Researcher: A phenylalanine sits on one strand of this site, near a tyrosine and several aspartates. The target is a lipocalin-like domain-containing protein from Gemmatimonadota, and the binder is a nanobody.

Target sequence: MRRLAMFALVSTLAACSMDSTGPNGSVAGTYTLQRINGQTLPYTFSSGLRLTSDELTLMSDGTYQDVSRYSDGTSFVDDGDYSEYNGAITFYSSTGETIQGSVSGNVLTQVLNNYTQVFQRN

Starting nanobody: QVQLVESGGGSVQAGGSLRLSCAASGVISRINVMGWFRQAPGKQREFVAAIFVRHGETYYADSVKGRFTITRDNAKNTMYLQMDSLKPEDTAVYYCNALVYIALGFVYEYWGQGTQVTVSS

In silico complex, binder last:
């Protein structure tokens, strides 16, 4: 569908316009998940699944990596591209999801469905 | 979207067995964990059992350990709860649950409509 093509087109064409500043050094860094819906980690979902940690790394080249760790020792690695402009940030996950958030100072906030995540830059 | 349909509920005498099924359909490739919860009249919904899809690890509430067994058939995208040595206190509506990984640590929760289990003495 057009999501992957639009992302690739947005990455090539919008990377020329959206990433005109070159490296994303102002927001680059490692962010540690602090809260979900106002609650500190570990966060327990209704199934009993517990998210114990989440580290989000924003690289200056406009790529990211996210590592989620759960109480059973399972981890997920998610990666993709991001764009940032004046504190507005959009993640384009390799899973095909697009997630929007904001960065203010050292705090990154993003919301999807019924969950609000708050990250702190290290 | 994920849809969850429970089946296999019913009435049984104490000491008997039942097998619940939960069929998952839709965008199922990113289901992280599936589980069973139950709610008896006048009580809060409580955790029963869960199975992590990637590695097959299972977890049980203390009240059902040794009596209930959760399994999953990957080919049929169906989770099962084998309930043995049933007691009247197991009487409840049983709900299938699935957490679906999205990205950046986000999950989405899906619930079935529930199936009644009644255990009589």
């Amino acid at each position: 569908m057009r999501r992957l093509a639009m992302f690739a087109l947005v990455s090539t064409l919008a990377a020329c316009s959206m990433d005109s500043t070159g490296p994303n050094g102002s927001v680059a860094g490692t962010y540690t998940l602090q809260r979900i819906n106002g609650q500190t980690l570990p966060y327990t979902f209704s199934s009993g699944l517990r998210l114990t940690s989440d580290e989000l790394t924003l690289m200056s080249d406009g790529t990211y990596q996210d590592v989620s760790r759960y109480s059973d020792g399972t981890s997920f690695v998610d990666d993709g591209d991001y764009s940032e402009y004046n504190g507005a940030i959009t993640f384009y996950s390799s899973t095909g999801e697009t997630i929007q958030g904001s960065v203010s100072g050292n705090v990154l906030t993003q919301v999807l469905n019924n969950y609000t995540q708050v990250f702190q830059r290290n | 979207q994920v849809q969850l349909v429970e089946s296999g509920g019913g009435s049984v005498q104490a000491g008997g067995s039942l097998r619940l099924s939960c069929a998952a359909s839709g965008v199922i490739s990113r289901i992280n964990v599936m589980g069973w919860f139950r709610q008896a009249p006048g009580k809060q919904r409580e955790f029963v059992a869960a199975i992590f899809v990637r590695h097959g690890e299972t977890y049980y509430a203390d009240s059902v350990k040794g009596r209930f067994t959760i399994t999953r058939d990957n080919a049929k995208n169906t989770m099962y709860l084998q309930m043995d040595s049933l007691k009247p206190e197991d009487t409840a509506v049983y709900y299938c649950n699935a957490l679906v990984y999205i990205a950046l640590g986000f999950v989405y929760e899906y619930w079935g409509q529930g199936t009644q289990v009644t255990v009589s003495s």

Modeller: The structures and binding effects are all model predictions, so experiments might show something different. Each variant is made from the current lead, the best design so far, and compared with it.

Researcher: Is binding to the target diminished in the N32L variant?

Modeller: No, it is predicted to be greatly enhanced, and this becomes the current lead. In CDR1, asparagine lies against target L49 and F76. Leucine keeps both and also reaches Y70 and T74. A nonpolar side chain probably suits this largely hydrophobic patch better than an amide.

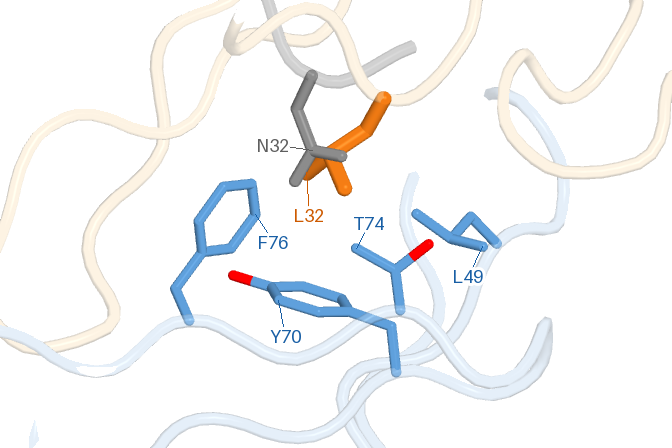
N32L beside target L49, Y70, T74 and F76, with the old side chain gray, the new one orange and target residues blue. Throughout, dashed lines are the polar contacts of just the one model drawn; the discussion ignores those that don't recur across predictions.

Researcher: Does binding get worse or better with R54N+E109D?

Modeller: Better, the prediction says, and both mutations carry forward. In CDR2, arginine lies along target D72, G73 and T74, hydrogen-bonding to the G73 backbone. Asparagine instead bonds to T74 and the D72 backbone. In CDR3, the shorter acid gives up a bond to target S46 and only grazes Y115. Neither mutation can be credited alone.

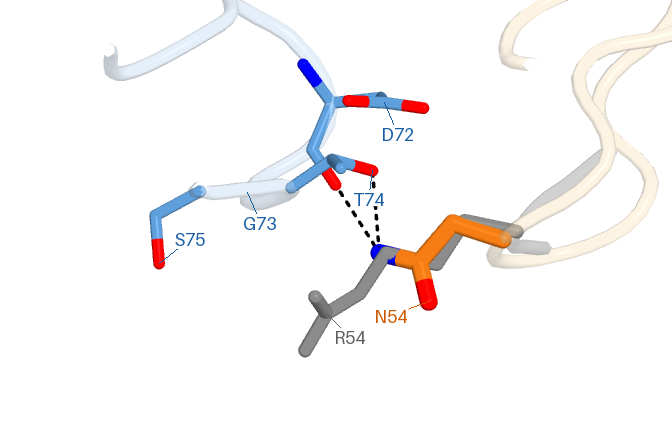
R54N beside target D72, G73, T74 and S75.

Researcher: Characterise the effect of F106G on binding.

Modeller: Unfavourable: predicted binding suffers. This CDR3 ring nestles among target I99, Q110, V111, L112, Y115 and Q117, a surface that glycine hardly reaches. Neighbouring binder G105 finds new backbone hydrogen bonds, but they apparently cannot replace the lost packing.

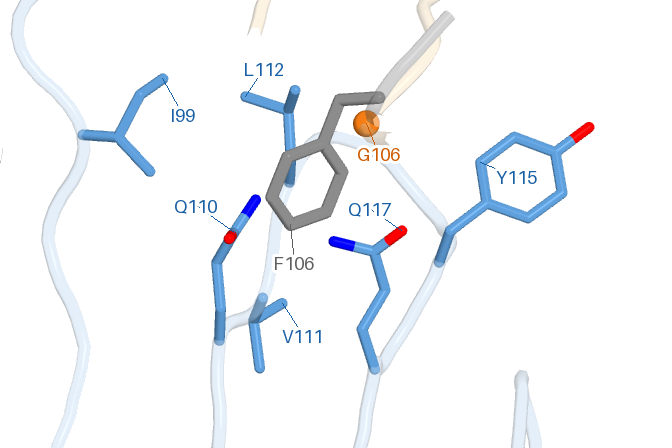
F106G among target I99, Q110, V111, L112, Y115 and Q117.

Researcher: Claim: R30S+Y101R binds better than the current lead. Agree or disagree?

Modeller: Disagree; it is predicted to bind far worse. Serine loses the arginine's contact with target T95. At binder position 101, tyrosine meets target F76 and D78, whereas arginine keeps only F76, despite a charge that might attract D78. Binder N54 also loses its hydrogen bonds. Either mutation, or both, could be responsible.

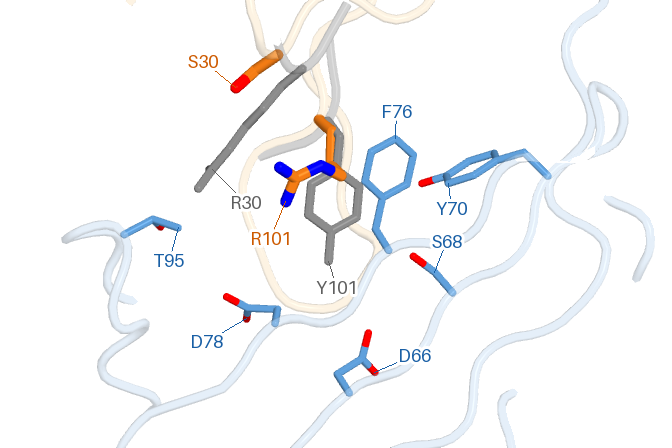
R30S and Y101R with target Y70, F76, D78 and T95.

Researcher: Is binding diminished in the F52T variant?

Modeller: No, modelled binding is enhanced, and F52T joins the current lead. The CDR2 phenylalanine rests on target G48 and L49, while threonine contacts D72 and hydrogen-bonds to it. Binder E57 also reaches that aspartate, though L32 and N54 shed some contacts. A small hydroxyl group seems well matched to this acidic loop.

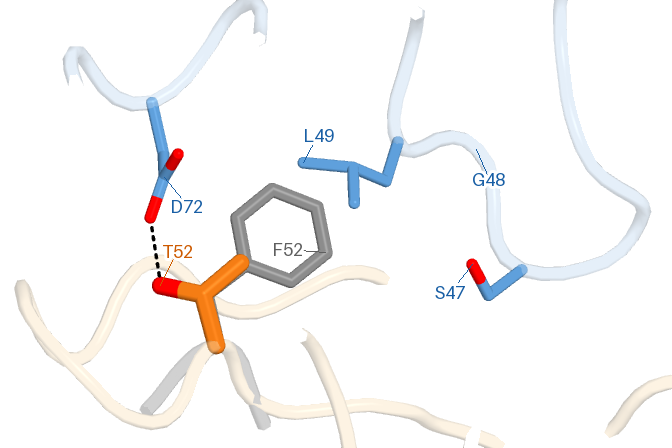
F52T near target S47, G48, L49 and D72.

Researcher: Does V107G make binding worse or better?

Modeller: Worse, by prediction. The CDR3 valine sits against target F45 and Y115. Glycine loses F45 and merely brushes N113 and Y115, which probably leaves the aromatic surface poorly covered and may loosen the loop.

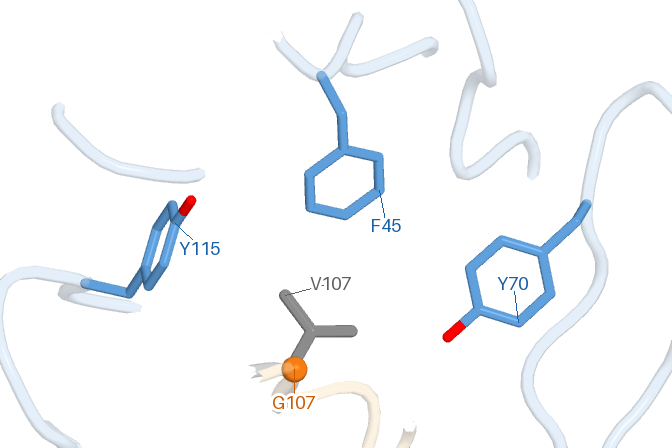
V107G near target F45, Y70 and Y115.

Researcher: Characterise the effect of R30Q.

Modeller: Neutral: computed binding is essentially unaltered, so the current lead keeps arginine. That residue now touches target F76 and T95, and glutamine retains only F76. Neither the charge nor the T95 contact appears to contribute much.

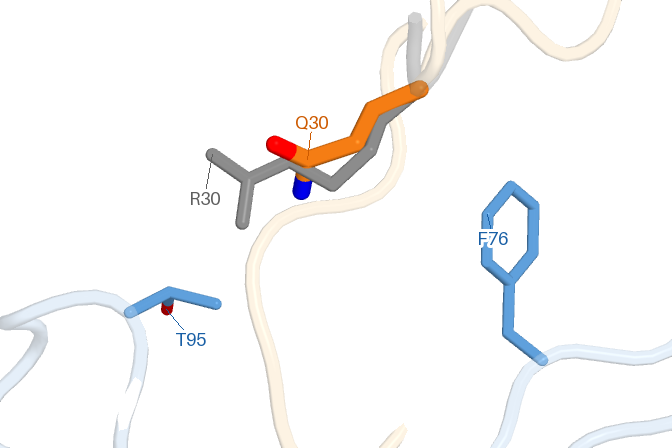
R30Q beside target F76 and T95.

Researcher: Claim: S29R improves on the current lead. Agree or disagree?

Modeller: Disagree; predicted binding is about equal. This CDR1 serine only skims target F76, and arginine finds no lasting partner, as one might expect at the rim of an interface.

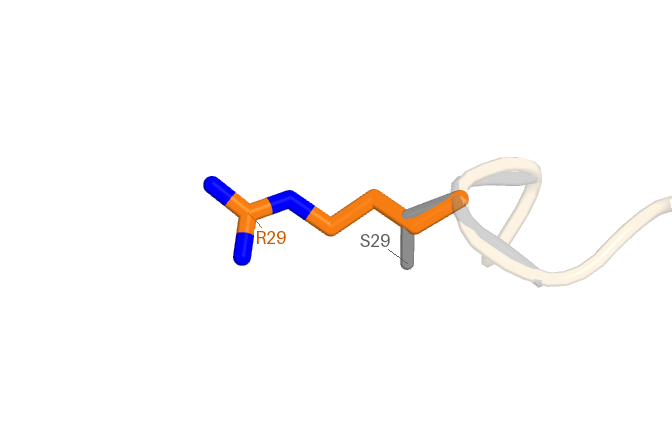
S29R, with no target residue close enough to be drawn.

Researcher: Is binding diminished in the R30Y+G105L variant?

Modeller: Yes, it is predicted to be greatly diminished. Tyrosine keeps target F76 but loses T95. The CDR3 glycine makes backbone hydrogen bonds to target D66 and Q117, which leucine exchanges for contacts with target L33, L51, D54 and Q117. Binder L104 also loses its bond to Q117. Crowding of the loop is plausible, though this pair alone cannot assign the blame.

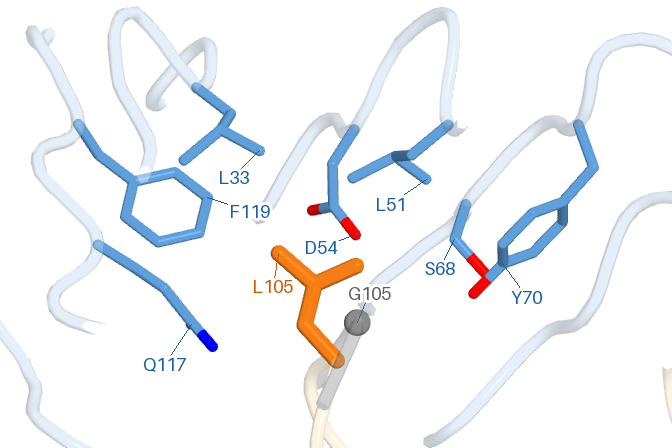
G105L among target L33, L51, D54 and Q117.

Researcher: Does binding get worse or better with R30L?

Modeller: Most likely neither, according to the model. Leucine loses target T95 and scarcely reaches F76, while the backbone of binder I102 picks up a hydrogen bond to T95. A hydrophobic side chain shows no advantage here.

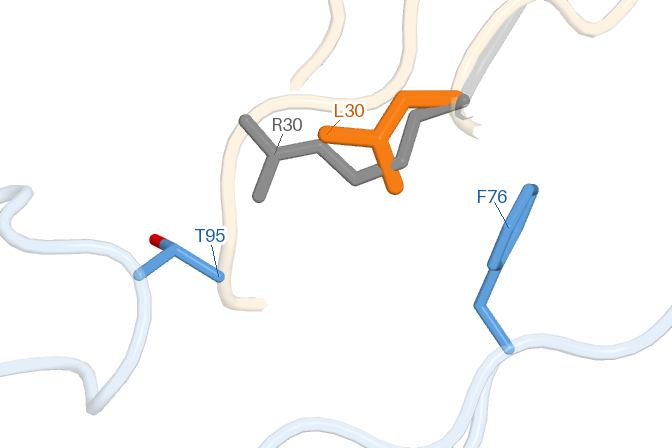
R30L beside target F76 and T95.

Researcher: Characterise the effect of E57L.

Modeller: Neutral: predicted binding stays about the same. Glutamate and leucine both lean on target D72 from CDR2. Removing one of two neighbouring negative charges might seem helpful, but this contact appears fairly indifferent to charge.

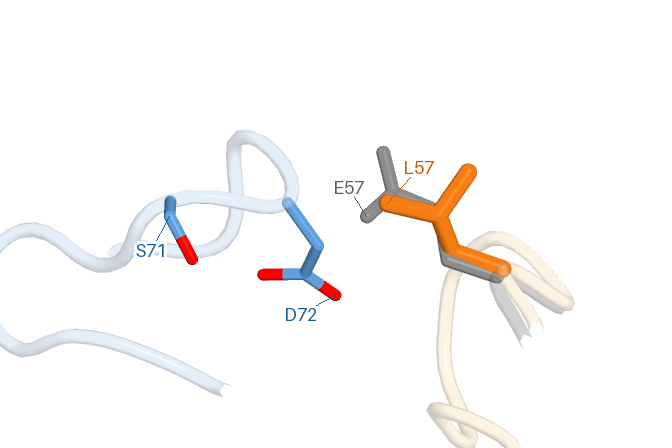
E57L beside target S71 and D72.

Researcher: Claim: G105H is a better binder than the current lead. Agree or disagree?

Modeller: Disagree; modelled binding is far worse. Histidine reaches target L33, L51 and F119 and hydrogen-bonds to D54 and Q117. However, the glycine's backbone bonds to target D66 and Q117 disappear, as does the bond from binder L104 to Q117. Leucine at position 105 shows the same losses, suggesting that bulk here unseats the backbone even as it adds contacts.

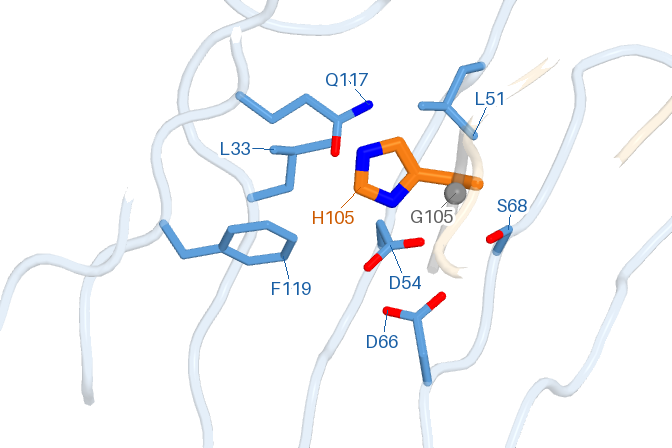
G105H among target L33, L51, D54, Q117 and F119.

Researcher: Is binding diminished in the E57H+L104I variant?

Modeller: No, it is predicted to be about the same, and the current lead stands. Histidine touches target D72, as glutamate does. Binder L104 occupies a pocket formed by target L56, Y64, D66, F91 and I99. Isoleucine keeps these and adds F119, retaining the backbone bond to Q117 but losing the one to D78. The pocket seems to accept a similar aliphatic group, although the mutations could offset each other.

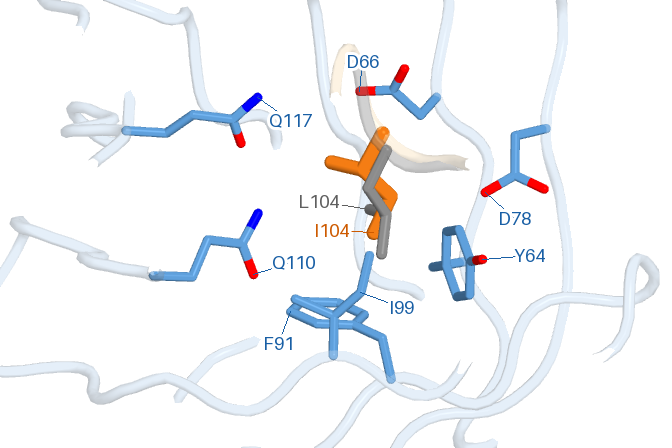
L104I among target Y64, D66, D78, F91, I99 and Q117.

Researcher: Does binding get worse or better with L32V+A50Q?

Modeller: Far worse, the prediction says. Valine keeps the leucine's contacts with target Y70 and F76 and adds L49. Glutamine, like alanine, touches target S47, and it adds a bond to that residue's backbone. Yet binder V33, F37 and F47 lose contacts with the target's S46 and S47 loop. Glutamine may push that loop away, or the smaller valine may fit less snugly; the effects are not separated.

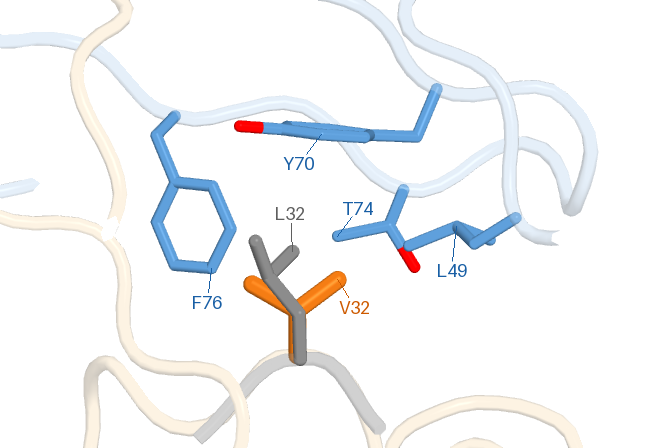
L32V beside target L49, Y70, T74 and F76.

Researcher: Characterise the effect of L99I.

Modeller: Unfavourable: computed binding suffers. Both side chains meet target F45, so the direct contact does not explain it. Further along CDR3, Y101 loses target D78 and G105 loses its bond to target D66. Branching closer to the backbone may shift the loop.

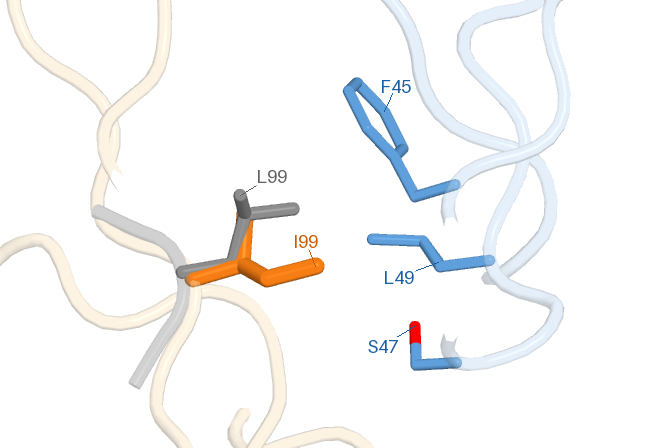
L99I near target F45, S47 and L49.

Researcher: Claim: L104Y binds better than the current lead. Agree or disagree?

Modeller: Disagree; it is expected to bind far worse. Tyrosine gains a hydrogen bond to target Y64 but loses the leucine's contact with L56 and backbone bond to D78. The isoleucine variant also lacks that bond and holds level, so the likelier problem is a large, polar-tipped ring fitting the pocket poorly.

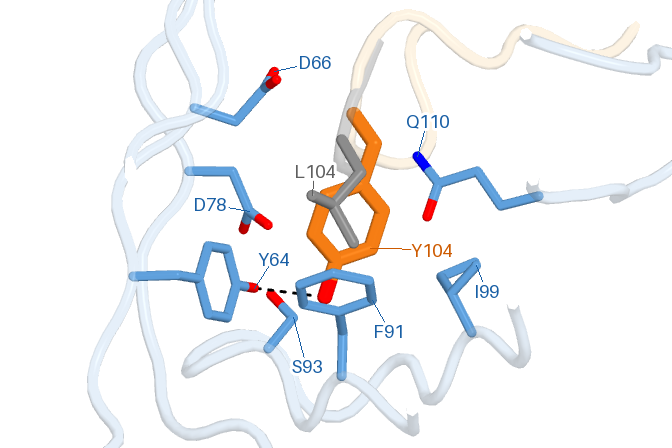
L104Y among target Y64, D66, D78, F91 and I99.

Researcher: Is binding diminished with R30Y alone?

Modeller: No, predicted binding is about unchanged. Tyrosine keeps target F76 and loses T95, which bonds to the backbone of binder I102 instead. This points to G105L as the main source of the large loss in R30Y+G105L.

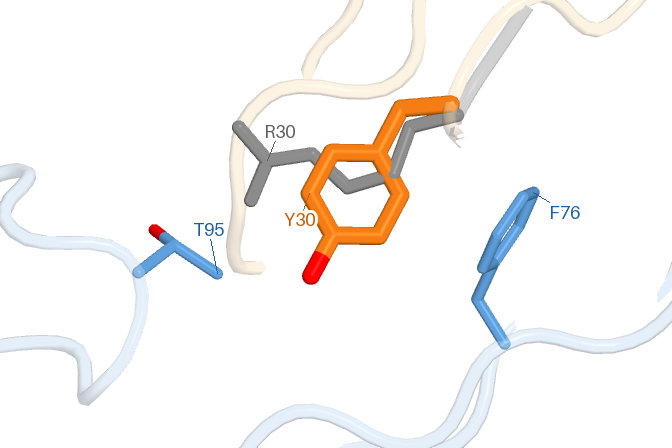
R30Y beside target F76 and T95.

Researcher: Which design ranks highest overall?

Modeller: The one carrying N32L+F52T+R54N+E109D. It is predicted to bind far better than the starting nanobody, and its interface is modelled with confidence.

Final sequence: QVQLVESGGGSVQAGGSLRLSCAASGVISRILVMGWFRQAPGKQREFVAAITVNHGETYYADSVKGRFTITRDNAKNTMYLQMDSLKPEDTAVYYCNALVYIALGFVYDYWGQGTQVTVSS

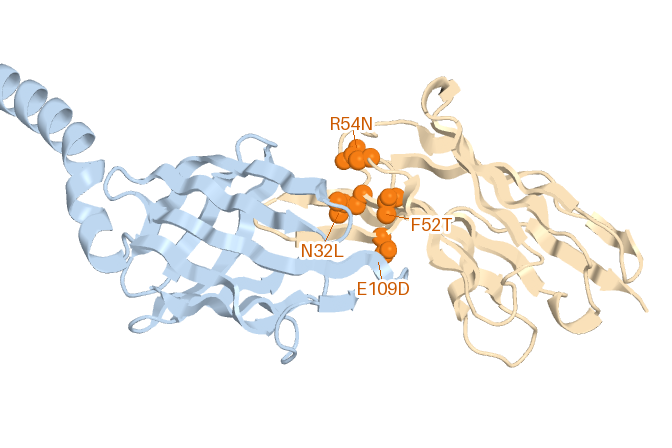
The whole final complex, with the target pale blue, the binder pale orange and side chains that differ from the start as orange spheres.

Researcher: What does this target want from a binder?

Modeller: The predictions favour a closely fitted, hydrophobic CDR3. That means an aliphatic residue at 104 for the pocket around target Y64 and F91, and glycine at 105 so the backbone can bond to the target. Binder F106 and V107 cover the surface around target Y115, and leucine is preferred to isoleucine at binder position 99.

In the other loops, they favour leucine at 32 against target Y70 and F76, and a small hydrogen-bonding residue at 52 facing target D72. Binder N54 and D109 are supported only as a pair. Keeping binder Y101 and A50 is prudent, though that evidence also comes from paired mutations. Binder positions 29, 30 and 57 tolerate the single substitutions tried, without predicted gain.

The changes to avoid are bulk at binder position 105, tyrosine at 104, and glycine at 106 or 107. Extra contacts or hydrogen bonds can still accompany weaker predicted binding when the packing and backbone bonds around them are disturbed.